Scientist: The target is tRNA 2-thiouridine synthesizing protein E from Candidatus Kentron sp. FW: MTESMQDIMHPGANSGSDPDFPHAPEGWTRSDAERIAKEEGITLTDEHWGVIHDMQEFYDKHPEPHIHVRELNDALEEKYHINGGIKHLYQLFSGGPTVQGCRIAGLKLPIEGEDHS

The starting antibody Fv, numbered sequentially along each chain, is: VH: EVQLQESGPSLVKPSQTLSLTCSVTGDSVTSNYWSWIRKFPGNKLEYMGYIDSDGDTYYHPSLKSRISITRDTSKNQYYLQLNSVTTEDTATYYCARYNLQYWGQGTSVTVSS VL: DIVLTQSPATLSVTPGDSVSLSCRASQSVDYALHWYQQKSHESPRLLIKYAFIQVSGIPSRFSGSGSGTDFTLSINSVETEDFGMYFCQQSFLLPYTFGGGTKLEIK

Structure prediction before any mutation:
């Protein structure tokens, strides 16, 4: 392995060092995403990477202490409705676009304590 | 293959603390979310909460004042602690991985004086 | 909390029959609805995840459909090993909740 220790150990290197994932959380790498995806039995395609990018961007642009599952799903549905909407996201992420998607993207699960029905 | 196994006492007295252990093999408690679920007499299932890969927890609101879920990464185990039990806490307790595909065999706990 | 209502409570059938089990949610859960089988003295076994995705290793006679608030588990040509309890569970909002179950029993 020739990946430098700087890429792994450098504070903030991964959060701003990958031009395709400018909103990645600190310490996240594509290798981490692929490892988690492999553990869960999915292979990341270009469409998966697009959703990961969009989820990271959503979290970065919503810095409040709580991200709610409905808000995240609404944003993803708005962007992906022409590809089959929210159902397509569940087909793409068979462990659930929210839970599995967050794990792969290095994000905390949305907070649901204030979302009453 | 992921396997989970519950262990702990089968009888606990009212007002005491119920403590259960889930031993995990085939996966790491730091690489996933890990849940506790219980099944009451009469087939009612209740999701109790989880511990995530960073050690942060979620608890069912009705249990929040008396529940604790913790882990020991060196033993690859996670734990349930339920304080101040009553006979209404009599149930079969299961540990399970977050997607609830992998469950332990369950452990029957009776709360009785 | 999201309430899941399963019907019927008990379904008596002969092996070879095809059956449908219903689960209705008190509010939309999109596709985040899962089906489990539980036989006496066993842990729950996941059959269908996210309404329609069959879990690896589950017989093809099990299938799921629905979205939002109205979901169905279908068993095509029931076999003797299929008798037991069936639960639905939602993972859309915490706390996750389970239905009250449908008992599938031999006629």
């Amino acid at each position: 392995m020739t990946e430098s220790m700087q890429d792994i150990m450098h504070p903030g290197a991964n959060s701003g060092s990958d031009p395709d994932f400018p909103h990645a959380p600190e310490g996240w790498t594509r290798s981490d995403a692929e490892r988690i995806a492999k553990e869960e039995g999915i292979t990341l395609t270009d469409e998966h990477w697009g959703v990961i990018h969009d989820m990271q961007e959503f979290y970065d642009k919503h810095p409040e202490p709580h991200i709610h599952v409905r808000e995240l799903n609404d944003a993803l549905e708005e962007k992906y409705h022409i590809n089959g909407g929210i159902k397509h996201l569940y087909q793409l992420f068979s462990g659930g676009p929210t839970v599995q998607g967050c794990r792969i993207a290095g994000l905390k699960l949305p907070i649901e304590g204030e979302d009453h029905s | 293959e992921v396997q989970l196994q519950e262990s702990g006492p089968s009888l606990v007295k009212p007002s005491q603390t119920l403590s259960l252990t889930c031993s995990v093999t085939g996966d790491s408690v730091t690489s996933n979310y890990w849940s506790w679920i219980r099944k009451f007499p009469g087939n009612k299932l209740e999701y109790m909460g989880y511990i995530d890969s960073d050690g942060d927890t979620y608890y069912h609101p009705s249990l929040k004042s008396r529940i604790s879920i913790t882990r020991d990464t060196s033993k690859n185990q996670y734990y349930l602690q339920l304080n101040s039990v009553t006979t209404e806490d009599t149930a079969t307790y299961y540990c399970a991985r977050y997607n609830l595909q992998y469950w332990g065999q369950g452990t029957s706990v009776t709360v009785s004086s | 909390d999201i309430v899941l209502t399963q019907s019927p409570a008990t379904l008596s059938v002969t092996p070879g029959d095809s059956v449908s089990l219903s689960c209705r949610a008190s509010q939309s859960v999109d596709y985040a609805l899962h089906w489990y089988q539980q036989k006496s003295h066993e842990s729950p076994r996941l059959l269908i995840k996210y309404a329609f995705i069959q879990v690896s290793g589950i017989p093809s006679r099990f299938s799921g459909s629905g979205s939002g608030t109205d979901f169905t588990l279908s068993i095509n040509s029931v076999e003797t090993e299929d008798f037991g309890m069936y639960f639905c569970q939602q993972s859309f909002l915490l706390p996750y909740t389970f239905g009250g179950g449908t008992k599938l029993e031999i006629k």

Colleague: All structures and outcomes here are computed predictions, so real binding may differ.

Scientist: VH N32 grazes target R103, while VH Y98 hydrogen-bonds to target E40 and rests against V99 and R103. Would VH N32G with Y98R be a step backward?

Colleague: Yes, predicted binding worsens sharply, with no reliable pose. Arginine may be repelled by target R103, and glycine may loosen CDR-H1.

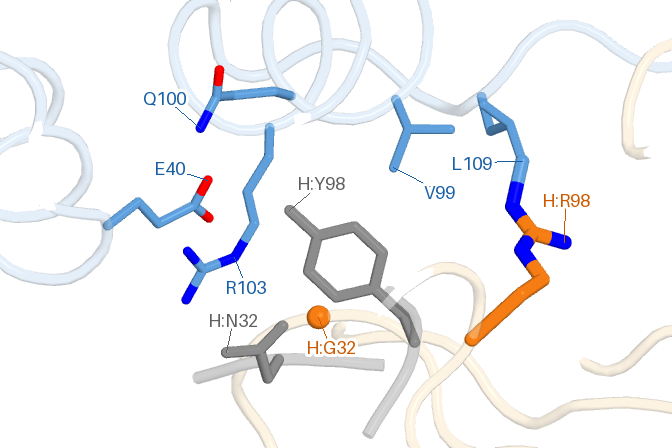
VH N32G and Y98R near target E40, V99 and R103, with old side chains gray, new ones orange and target residues blue. Here and below, any dashes link polar atoms that lie close in one sampled model; the text counts only contacts that most of the models share.

Scientist: VH S53, in CDR-H2, has no steady contact. Does S53Y retain, exceed or fall short of the starting design's binding?

Colleague: It is predicted to retain it, and the edit is set aside. Tyrosine reaches target M5 and K108, while VH Y33 trades packing against target R103 for a hydrogen bond to the L109 backbone, perhaps an even exchange.

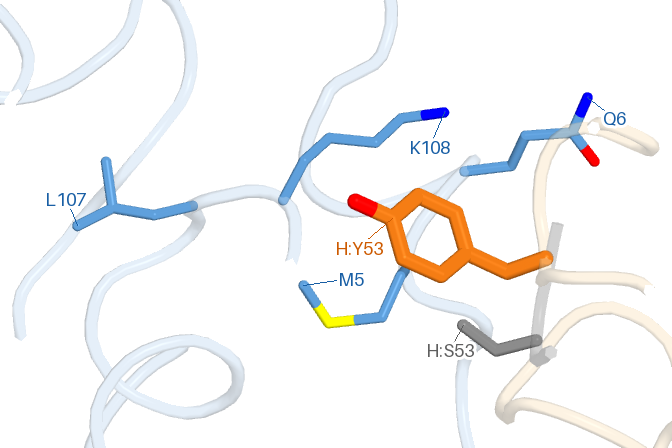
VH S53Y near target M5 and K108.

Scientist: VH Y50 lies against target L109, and VL A32 brushes target Y90. With VH Y50L and VL A32F, does the binder hold on any differently?

Colleague: Yes, its modelled hold is far weaker, and its placement uncertain. Lost aromatic packing or crowding by phenylalanine could be responsible.

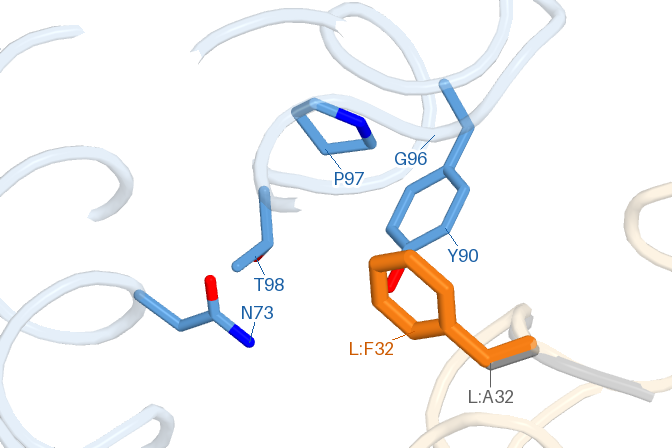
VL A32F, overlaid on the earlier pose, near target N73 and Y90.

Scientist: VH D52 forms a salt bridge with target K108. Would D52E be a step backward?

Colleague: Yes, predicted binding worsens, and no convincing pose emerges. The charge is unchanged, so the bridge probably needs aspartate's shorter reach.

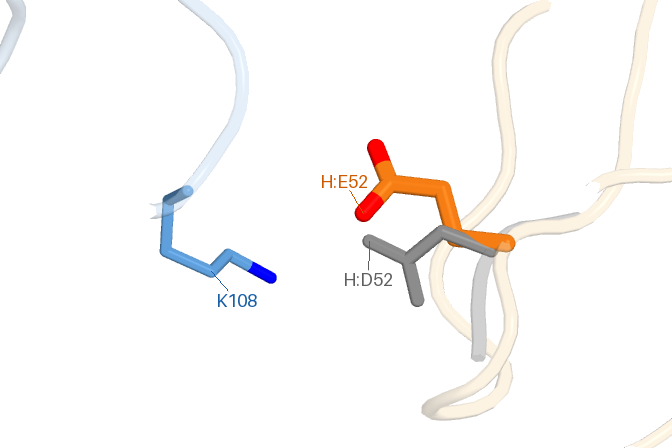
VH D52E beside target K108.

Scientist: VL L93 sits against target V69 and E112. Does VL L93M retain binding when paired with VH Y98R, replacing the tyrosine at target E40, V99 and R103?

Colleague: It falls far short in the prediction, without a dependable pose. Arginine is again a suspect, though neither design isolates it.

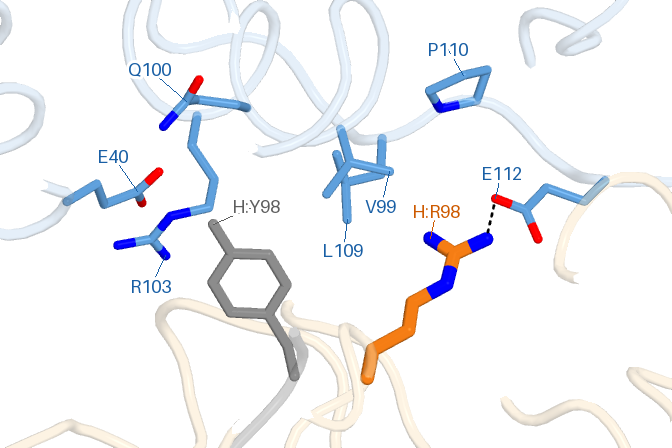
VH Y98R near target E40, V99 and R103.

Scientist: Suppose that tyrosine changes through VH Y98L, while VH D56Y replaces a salt bridge to target K108. Does the hold change?

Colleague: Yes, it is predicted to hold better, and this becomes the working design. VH Y56 lies against target K108, and VH L98 just reaches target V99 and L109. These contacts don't readily explain the gain.

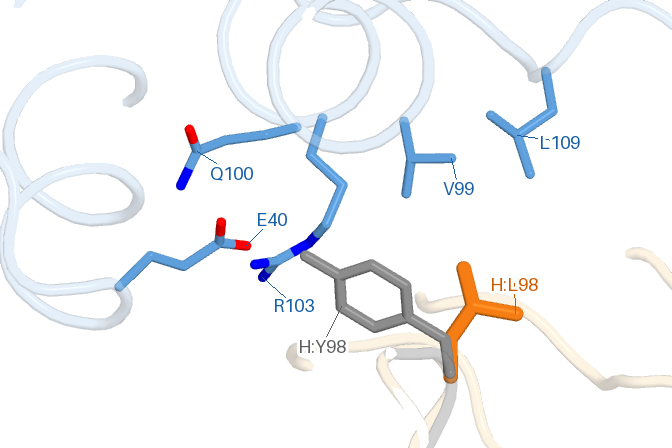
VH Y98L near target V99, R103 and L109.

Scientist: Would VL L93H, replacing the CDR-L3 leucine against target V69 and E112, set this design back?

Colleague: Yes, expected binding drops steeply, leaving the pose unresolved. Polar histidine may suit the target's valine poorly.

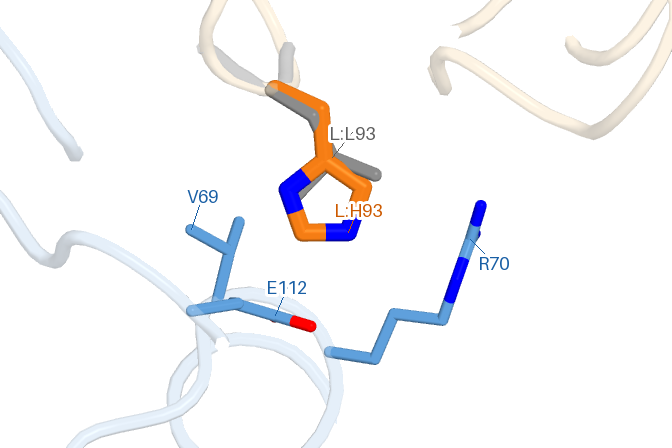
VL L93H, overlaid on the earlier pose, near target V69 and E112.

Scientist: VL D30 hydrogen-bonds to target N73 and leans on Y90, which VL A32 skims. Does VL D30L with A32W match the working design?

Colleague: It falls far short in computed binding, with no reliable placement. Leucine cannot make that side-chain hydrogen bond, and tryptophan may overcrowd CDR-L1.

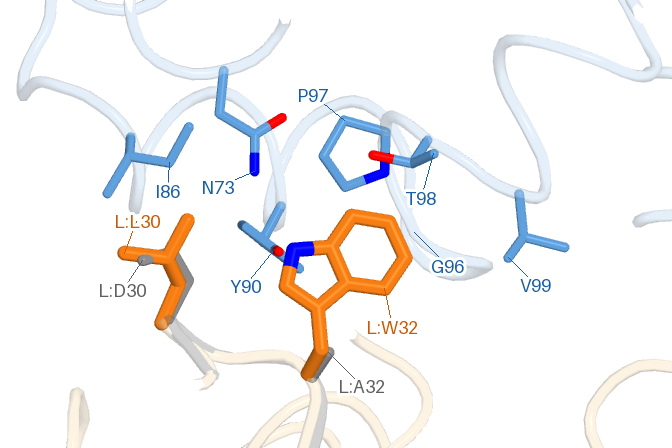
VL D30L and A32W, overlaid on the earlier pose, near target N73 and Y90.

Scientist: VH D52 pairs with target K108, and VL I53 contacts target S94. Do VH D52Y and VL I53H alter the grip?

Colleague: Yes, the predicted grip is much weaker, and the pose unclear. Losing the salt bridge is a plausible cause, but histidine may contribute.

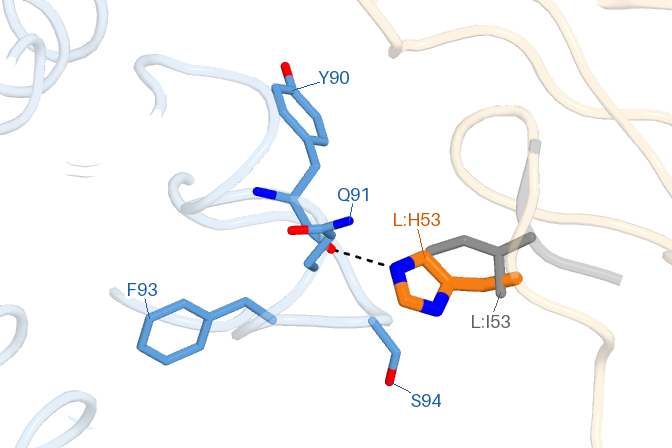
VL I53H near target Q91 and S94.

Scientist: Neither VH S53 nor VH N99, in CDR-H3, touches the target steadily. Would S53Y with N99D be a step backward?

Colleague: No, a predicted step forward, and both join the working design. VH Y53 and D52 now pack against target K108, and VH Y33 again trades target R103 for the L109 backbone. VH D99 makes no steady contact, so any contribution is probably indirect.

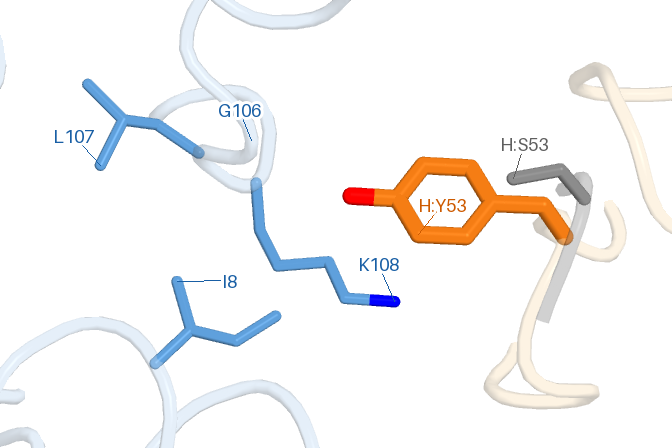
VH S53Y near target L107 and K108.

Scientist: VH Y56 now only grazes target K108, as VH L98 does target V99 and L109. Does VH Y56W with L98P retain, exceed or fall short of the current binding?

Colleague: It is expected to fall far short, with no trustworthy pose. Proline may distort CDR-H3, or tryptophan may be too bulky.

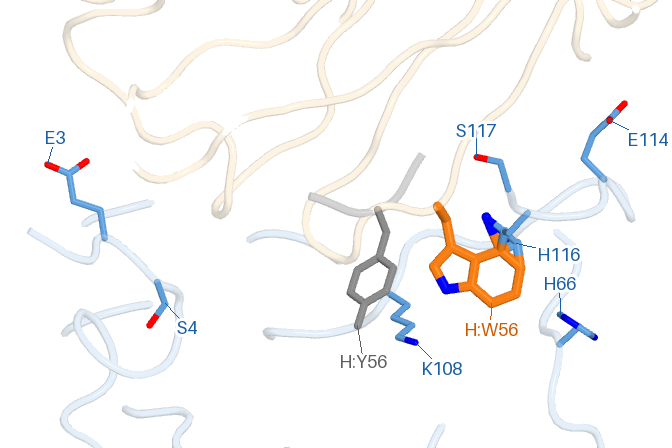
VH Y56W near target K108 and E114.

Scientist: If VL L93H replaces the leucine against target V69 and E112 in this newer working design, does the hold differ?

Colleague: Yes, the modelled hold again weakens greatly. Histidine touches and hydrogen-bonds to target E112 but leaves V69. VL Q27 loses its bond to target R70, and VH Y50 and D52 lose packing against target L109 and K108. The new bond apparently cannot compensate.

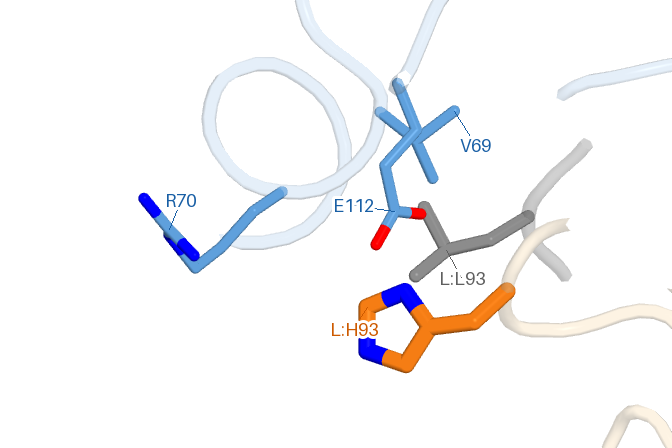
VL L93H near target V69, R70 and E112.

Scientist: VH N32 now rests against target R103, and VH Y56 brushes target K108. Would VH N32F with Y56D be a step backward?

Colleague: No, the prediction is more like standing still, so the working design stays. VH F32 contacts target V99 and R103, and VH D56 restores its salt bridge to target K108. The effects may be small or may cancel.

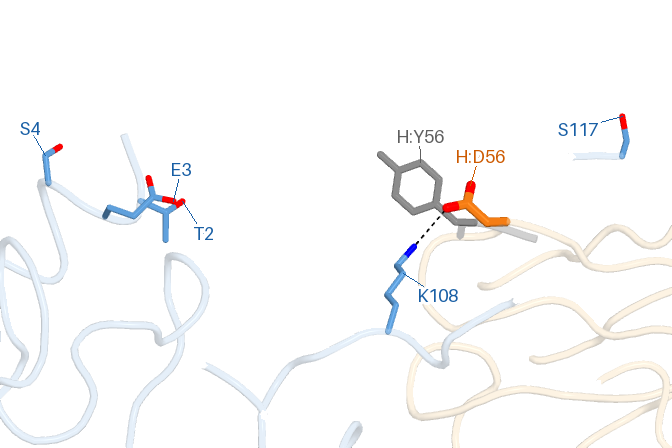
VH Y56D near target S4 and K108.

Scientist: Does VL L93W, putting a larger side chain where leucine meets target V69 and E112, retain binding?

Colleague: It falls short in the prediction. Tryptophan keeps both contacts, but VL Q27 loses its bond to target R70, and VH D52 its packing against target K108. Leucine's shape probably matters along with its nonpolar character.

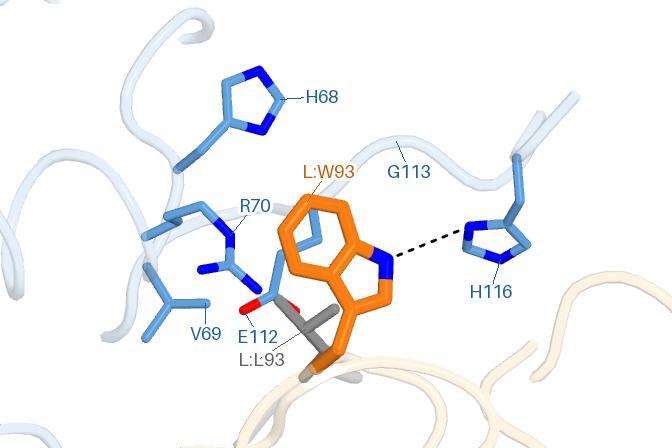
VL L93W near target V69, R70 and E112.

Scientist: VL Y31 lies against target I86, K87 and Y90. VL Y50 covers target Y90, G95 and G96, hydrogen-bonding to the G95 backbone. Do VL Y31I and Y50K change the hold?

Colleague: Yes, much of the predicted hold goes, and no clear pose remains. The flat rings probably fit around target Y90 better than branched or charged replacements, though their roles aren't separated.

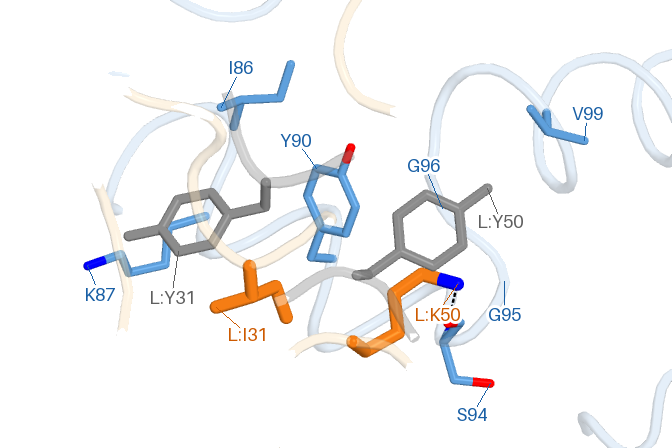
VL Y31I and Y50K near target I86, K87, Y90 and G95.

Scientist: Would VH N32G and Y53S, trimming side chains that meet target R103 and K108 respectively, be a step backward?

Colleague: Yes, computed binding worsens greatly, with the pose in doubt. Both edits remove packing surface, and glycine may make its loop too flexible.

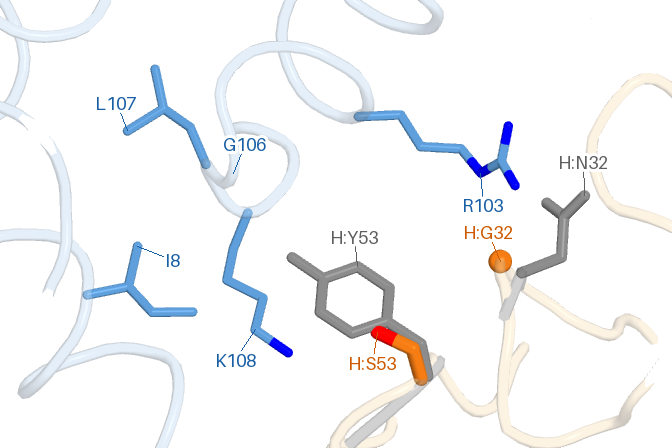
VH N32G and Y53S, overlaid on the earlier pose, near target R103 and K108.

Scientist: Does VH Y56D alone, replacing the tyrosine that skims target K108, retain, exceed or fall short of the working design's binding?

Colleague: It exceeds it in the prediction, and the edit is kept. The salt bridge to target K108 returns, probably worth more than a glancing ring contact. That suggests VH N32F offsets this gain when the two come together.

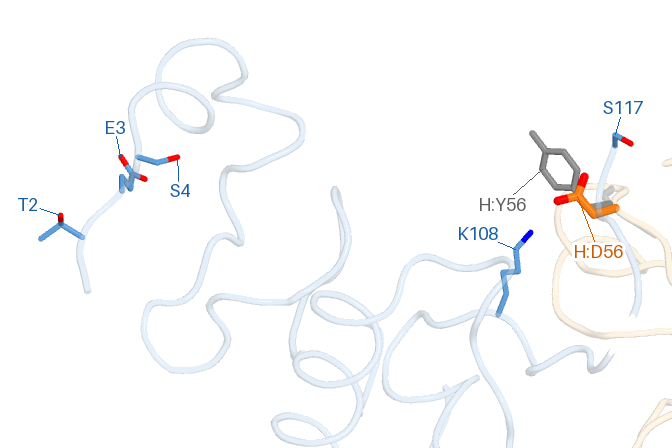
VH Y56D near target S4, K108 and S117.

Scientist: Which design is best overall?

Colleague: The one carrying VH S53Y, Y98L and N99D, with VH D56 restored and VL unchanged. Its predicted binding is far better than the starting design's, and its interface is modelled with moderate confidence: VH: EVQLQESGPSLVKPSQTLSLTCSVTGDSVTSNYWSWIRKFPGNKLEYMGYIDYDGDTYYHPSLKSRISITRDTSKNQYYLQLNSVTTEDTATYYCARLDLQYWGQGTSVTVSS VL: DIVLTQSPATLSVTPGDSVSLSCRASQSVDYALHWYQQKSHESPRLLIKYAFIQVSGIPSRFSGSGSGTDFTLSINSVETEDFGMYFCQQSFLLPYTFGGGTKLEIK

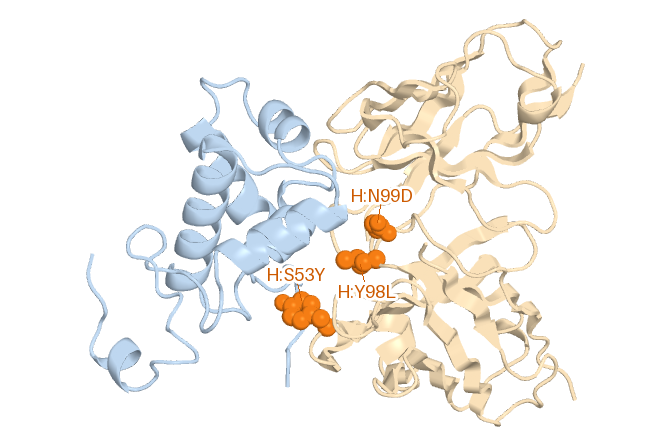
The final complex, with the target pale blue, the binder pale orange and side chains that differ from the start as orange spheres.

Scientist: What does this target want from a binder?

Colleague: The predictions favor surrounding target K108 with short acidic side chains, VH D52, D54 and D56, with VH Y53 packed alongside. Target L109 sits against aromatic and nonpolar side chains, VH Y33, Y50 and L98. The gains involving VH Y53, L98 and D99 all come from paired edits, so none earns sole credit.

On VL, they favor keeping Y31 and Y50 around target Y90, D30 hydrogen-bonded to target N73, and L93 against target V69.

They argue against lengthening VH D52, and against histidine or tryptophan at VL 93. Paired edits also cast suspicion on glycine at VH 32, arginine or proline at VH 98, and large rings at VL 32. An added contact is not enough to improve predicted binding, especially when others are lost elsewhere.